# Reading a minibinder's interface with an SH2 domain, swap by swap

Our target was the SH2 domain of mouse phosphatidylinositol 3,4,5-trisphosphate 5-phosphatase 2: WYHRDLSRAAAEELLARAGRDGSFLVRDSESVAGAFALCVLYQKHVHTYRILPDGEDFLAVQTSQGVPVRRFQTLGELIGLYAQPNQGLVCALLLPV

Our starting design was a helical minibinder of 68 residues: QRRRARRNREYYRRFIERYRILQQLLQQRQVAAAREYFELARGRLPEGELEDFADNFQNLLAVYEQQR

Structure prediction before any mutation:
Amino acid sequence: WYHRDLSRAAAEELLARAGRDGSFLVRDSESVAGAFALCVLYQKHVHTYRILPDGEDFLAVQTSQGVPVRRFQTLGELIGLYAQPNQGLVCALLLPV
Amino acid sequence: QRRRARRNREYYRRFIERYRILQQLLQQRQVAAAREYFELARGRLPEGELEDFADNFQNLLAVYEQQR
Repeated sequence: WYHRDLSRAAAEELLARAGRDGSFLVRDSESVAGAFALCVLYQKHVHTYRILPDGEDFLAVQTSQGVPVRRFQTLGELIGLYAQPNQGLVCALLLPV
Repeated sequence: QRRRARRNREYYRRFIERYRILQQLLQQRQVAAAREYFELARGRLPEGELEDFADNFQNLLAVYEQQR
């Protein structure tokens, strides 16, 4: 599910081809070194979340209103939490692409 | 290297601040205010930050609509 050099357009094409809600991938951010983009397909739209390192090198995703921010040491741990429903993303991360 | 790290930290700070403002407005169910803030703030963003900001707002709106 981790695609180091994948562009936004290529990521959206891969997810559209997969075509199933909860299909997801992670790519490097094109705009900010050290950050990642979590891309999730839901209801025919790709939802892109930024995964930002904090000042202590933990990773976090900004989620919906009313949900506390969670911090992770690795992308794998982050994916593991957000594979559960109702964690503040538009849907759970179900199908790695 | 120090200049890149400082620019990254400044980007992260602006990203989080704008995201938090949108979250607070939607938490209070102030959708019209959130849209107004988005339109005003986007006019001041570098092109690269606009995409991130638009993605953030779309993500928050999608969850908000699920909860209506």

The site on the target centred on the strand residues H47 to R50, L52 and P53. Beside them lay R8, on a helix, and loops carrying V32, Q62 to Q65, and V90. The binder's first helix ran from the target's V32 across to Q65, while its third presented acidic side chains to the target's R8 and R50 and continued toward V90.

Nothing here was measured in a laboratory: every structure and every effect on binding came from computation. Each mutant was compared with the best design up to that point, which we will call the parent. Swaps always refer to the binder.

## 1. Y19N

We began with Y19N, and predicted binding was weaker. From the first helix, the tyrosine had rested against the target's Q62 and T63 and hydrogen-bonded to their backbone. Asparagine hardly reached them, and binder Q23 also lost its hydrogen bond to the backbone of target S64. Binder Y12 picked up a contact with target A35, but the lost reach to the loop seemed to matter more. We kept the parent.

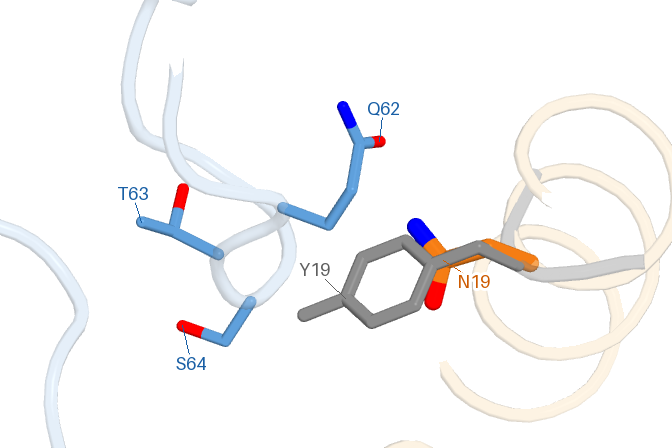
Y19N beside target Q62, T63 and S64, with the old side chain in gray, the new one in orange and the target's residues in blue. Each close-up shows one of several predicted models, with close polar atoms joined by dashes; the text counts only contacts that most of the models share.

## 2. Q27E, E51T, D52Q

This mutant combined Q27E, E51T and D52Q, and its predicted binding was far weaker. No reliable bound arrangement emerged. In the parent, Q27 had leaned on target Q65, while E51 and D52 had formed salt bridges with target R8 and R50, respectively. Removing negative charge opposite those arginines was a plausible cause, although the swaps could not be judged separately.

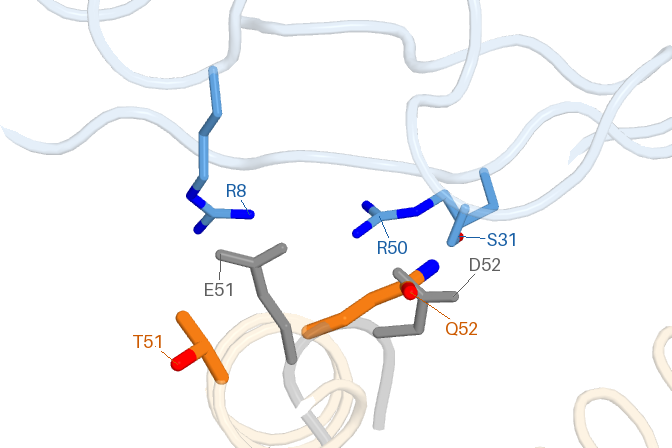
E51T and D52Q, laid onto the parent's pose, with target R8, S31 and R50.

## 3. Y11N, E51F, Q66H

With Y11N, E51F and Q66H together, predicted binding again became much weaker, and the binder's position was uncertain. The swaps removed the tyrosine that had covered target V32, the glutamate paired with target R8, and the glutamine bonded to the backbone of target V90. The disruption spanned the interface, so we could not blame any one swap.

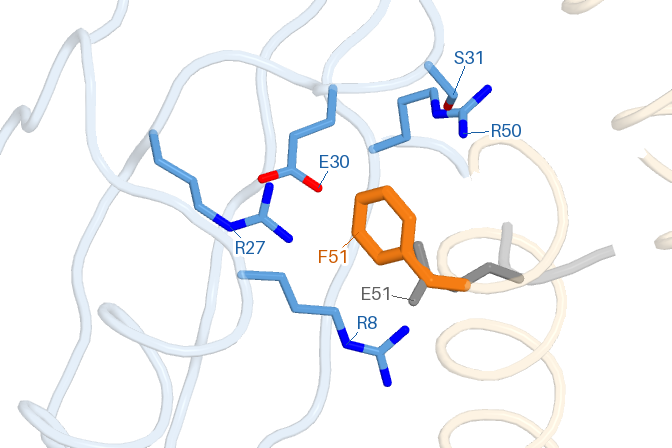
E51F with target R8, R27, E30, S31 and R50.

## 4. E51A

E51A by itself weakened predicted binding. The glutamate, on the third helix, had lain against target R8 and made a salt bridge with it, whereas alanine only grazed target R8 and R50. The swap also removed a negative charge from the vicinity of target E30, but the salt bridge was apparently worth more than that relief. The parent stayed.

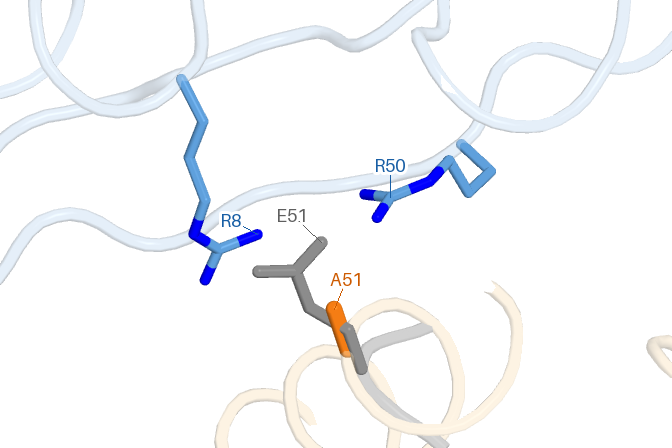
E51A with target R8 and R50.

## 5. N8R

Next came N8R, which gave stronger predicted binding. The asparagine, early in the first helix, had touched target V32 and hydrogen-bonded to the backbone of A33. Arginine kept the V32 contact and gave up the hydrogen bond, so the contacts did not explain the gain. Arginine does favor helices more than asparagine does, which may have helped. This mutant became the parent.

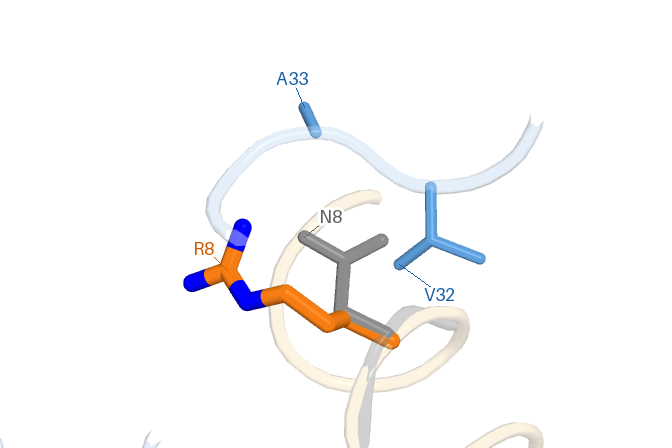
N8R with target V32 and A33.

## 6. Q58G

Predicted binding for Q58G was far weaker, and the model could not settle on a complex. The glutamine had only brushed target H45, V46 and H47, so little direct contact was at stake. A likelier explanation lay within the binder: glycine tends to destabilize helices, and this one sat in the third helix, close to the interface residues D55 and N59.

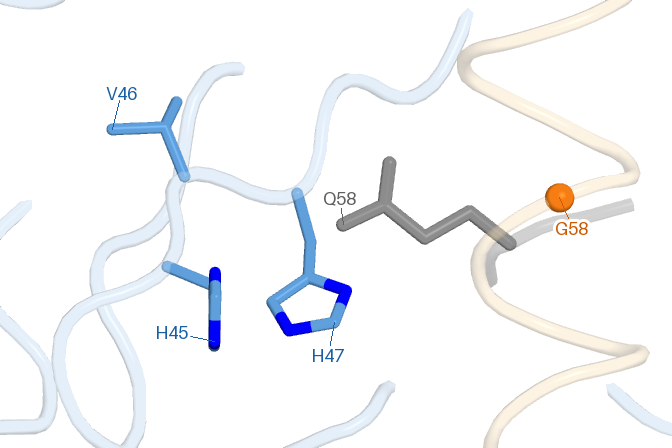
Q58G, laid onto the parent's pose, with target H45, V46 and H47.

## 7. Y12I

The swap Y12I strengthened predicted binding. Tyrosine had spread over target V32, L52 and P53, and isoleucine retained just L52 and P53. Elsewhere, binder I16 lost contact with target Q62, and binder D52 lost a hydrogen bond to target S31. A compact hydrocarbon side chain may have suited the nonpolar leucine and proline better, though the lost contacts would hardly have suggested a gain. We carried Y12I forward with N8R.

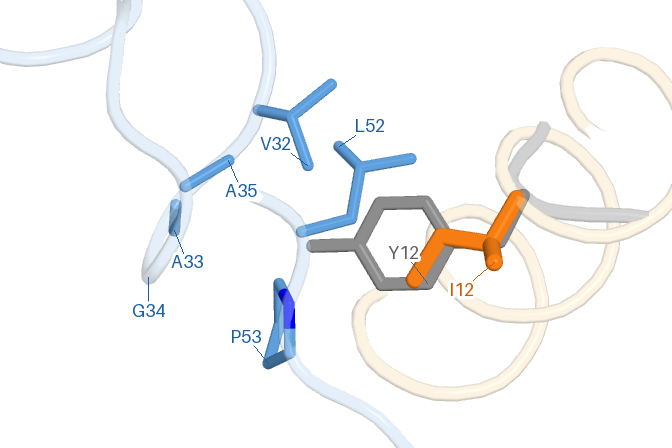
Y12I with target V32, A33, G34, A35, L52 and P53.

## 8. V63L

When we moved to V63L, predicted binding came out weaker. The valine, late in the third helix, had sat against target S64, while leucine met G88 instead. Both side chains are hydrophobic, so the difference probably lay in shape, with the longer leucine fitting less well between these target loops. Valine stayed.

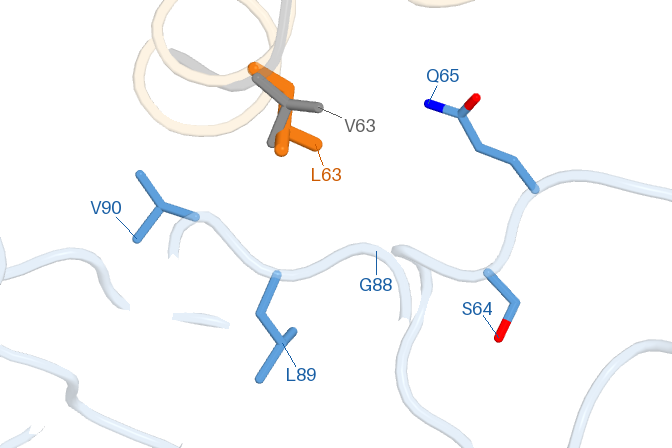
V63L with target S64, Q65, G88, L89 and V90.

## 9. Y11S

Y11S made predicted binding much weaker and left no dependable pose. The tyrosine had provided a broad surface against target V32, which a small, polar serine could scarcely cover. Since this swap came alone, it suggested that the ring mattered, and that Y11N could have contributed to the result in mutant 3.

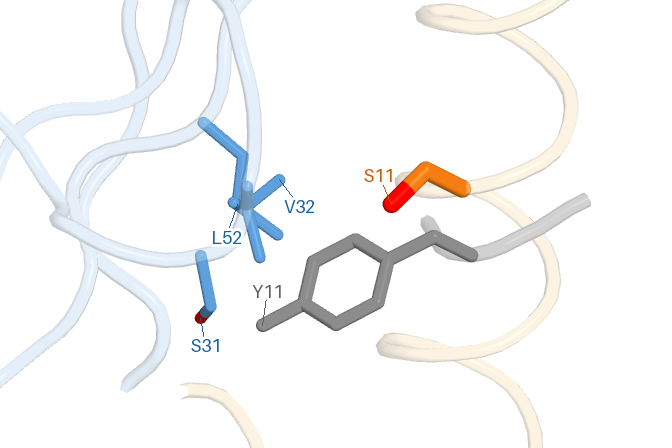
Y11S with target S31, V32 and L52.

## 10. R4E, Y19M, E49H

The combination of R4E, Y19M and E49H was predicted to bind far more weakly, with no clear placement on the target. Neither R4 nor E49 of the binder had made lasting contact, whereas Y19 had both lain against and hydrogen-bonded to target Q62 and T63. That made Y19M the natural suspect, although the charge changes could have acted indirectly.

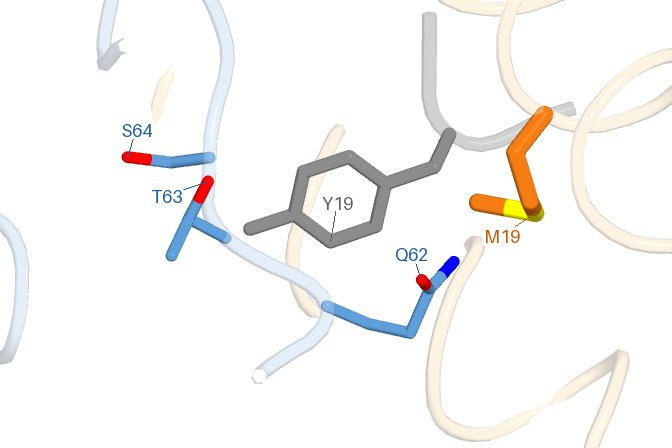
Y19M, from the combined mutant, with target Q62, T63 and S64.

## 11. Y19M

On its own, Y19M also gave far weaker predicted binding. The bound position was again unresolved, so this swap sufficed without its former companions. Methionine is long and hydrophobic but has no ring or hydroxyl, and the asparagine tried earlier was polar but short. Taken together, they suggested that the target's Q62 and T63 favored reach, a flat surface and hydrogen bonding in the same side chain.

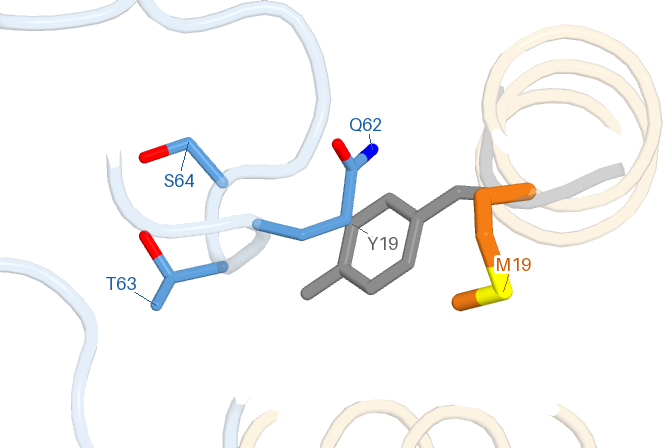
Y19M alone with target Q62, T63 and S64.

## 12. R4E, F15Q, V63L

For R4E, F15Q and V63L, the prediction was much weaker binding. Binder position 4 remained out of steady contact, and leucine at 63 this time touched target S64, as valine had. The conspicuous change was at 15, where phenylalanine had nestled against target R50, L52 and Q62 and glutamine merely skimmed Q62. Losing that ring probably added to the cost of V63L, but F15Q was never tested alone.

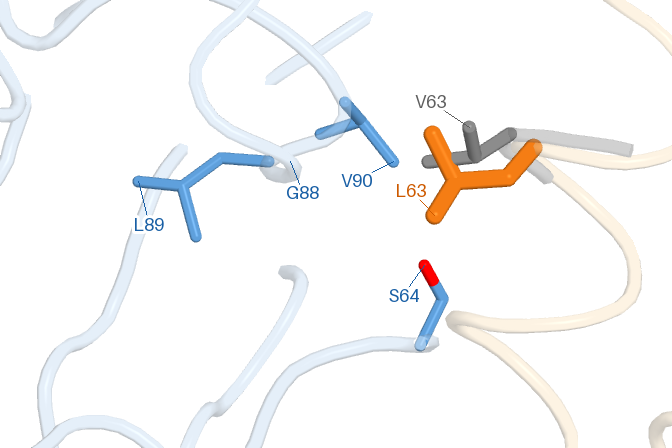
V63L, from the mutant with R4E and F15Q, beside target S64, G88, L89 and V90.

## 13. R4K, D52E, V63L

R4K, D52E and V63L together left predicted binding far weaker. Lysine at 4 made no lasting contact, and glutamate at 52 preserved the salt bridge with target R50. Leucine at 63 only grazed target S64 and G88 to V90, and binder Q27 slipped away from target Q65. Each swap kept its chemical class, yet small changes in shape may have added up. The contacts did not fully explain so large a loss.

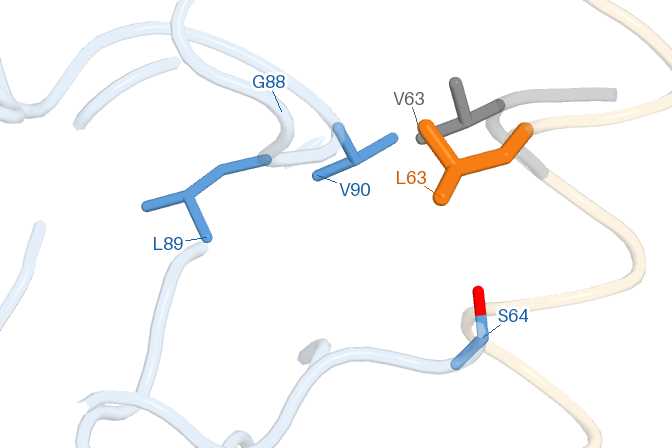
V63L, from the mutant with R4K and D52E, beside target S64, G88, L89 and V90.

## 14. Y11A, Y19S, Q23T

Far weaker predicted binding followed from Y11A, Y19S and Q23T, and no convincing complex was found. All of them shortened side chains on the first helix. Y11 had covered target V32, Y19 had engaged Q62 and T63, and Q23 had reached Q65 and the backbone of T63. The result agreed with the earlier tyrosine swaps, but told us little about Q23T itself.

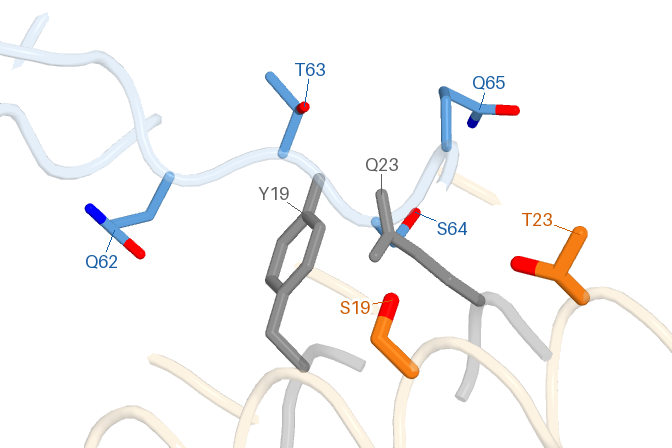
Y19S and Q23T with target Q62, T63, S64 and Q65.

## 15. Q1S, L60M, A62V

We then tried Q1S, L60M and A62V, and predicted binding was stronger. Position 1 had no steady contact before or after. Leucine at 60 had touched target S64, while methionine only brushed Q65. At 62, alanine had scarcely reached target H47 and V90, but valine settled against Y42 and V90.

The first helix changed its contacts too. Binder I16, Y19 and L26 gained target Q62, V69 and Q65, respectively, while binder I12 lost target L52, Y19 lost its hydrogen bond to the Q62 backbone, and Q23 lost its bond to the T63 backbone. Better nonpolar packing was a reasonable interpretation, but no swap could take the credit alone. All three entered the new parent.

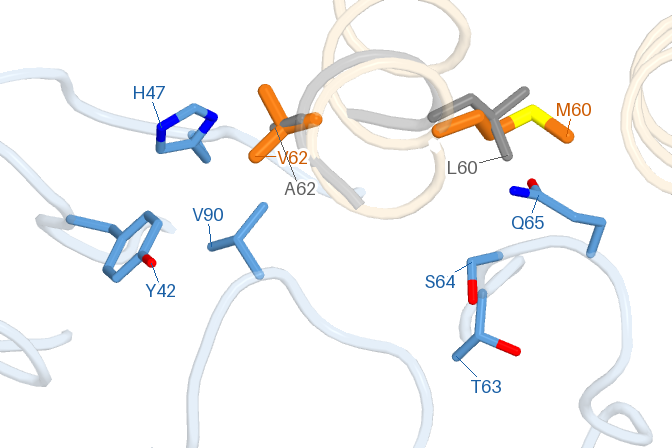
A62V and L60M with target Y42, H47, T63, S64, Q65 and V90.

## 16. I16V, D55N, Y64L

With I16V, D55N and Y64L, predicted binding turned much weaker and the pose could not be trusted. Binder I16 had touched target Q62, Y64 had rested on Q65, and D55 had met T48 while forming salt bridges with target R8 and R50. Neutral asparagine could not replace that charge pairing, though the smaller side chains at 16 and 64 may have shared the blame. We retained the parent.

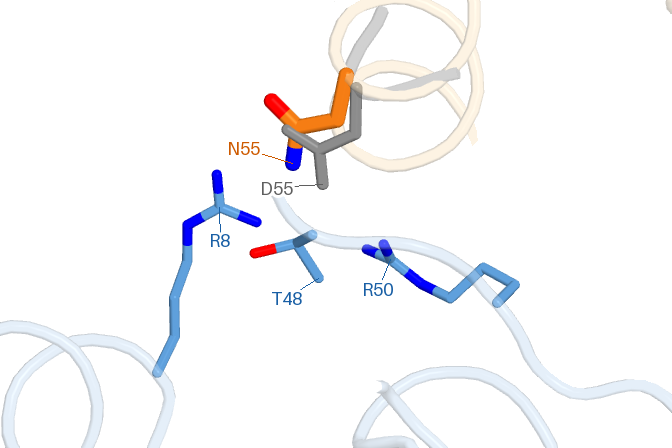
D55N, laid onto the parent's pose, with target R8, T48 and R50.

## What the predictions favored

The best design was mutant 15, which carried Q1S, N8R, Y12I, L60M and A62V. Its modelled interface was confident, and its predicted binding was far stronger than the starting design's.

Its sequence was: SRRRARRRREYIRRFIERYRILQQLLQQRQVAAAREYFELARGRLPEGELEDFADNFQNMLVVYEQQR

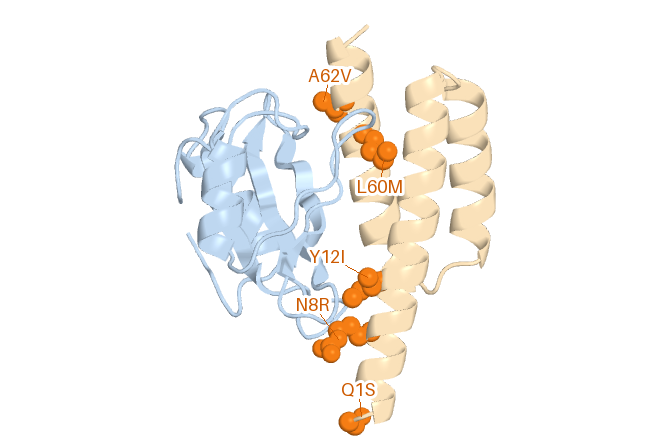
The whole final complex, with the target in pale blue, the binder in pale orange and the side chains that differ from the start as orange spheres.

On the binder's first helix, the predictions favored Y11 over target V32 and Y19 against the Q62 and T63 loop, both supported by single swaps. They also preferred arginine at 8 and a compact isoleucine at 12, beside target P53. The case for an aromatic F15 against target R50, L52 and Q62 rested on a combined mutant.

On the third helix, they favored acids at 51, 52 and 55 facing the target's R8 and R50, with the cleanest evidence for E51. Valine suited 63 and appeared to suit 62, next to target Y42 and V90. Binder N59 and Q66 supplied hydrogen bonds to the target's T48 and V90 backbone, though neither was tested alone.

The changes to avoid, by these predictions, were trading the tyrosines at 11 and 19 for smaller or more flexible side chains, neutralizing the acidic patch, placing leucine at 63, and putting glycine at 58 in the third helix.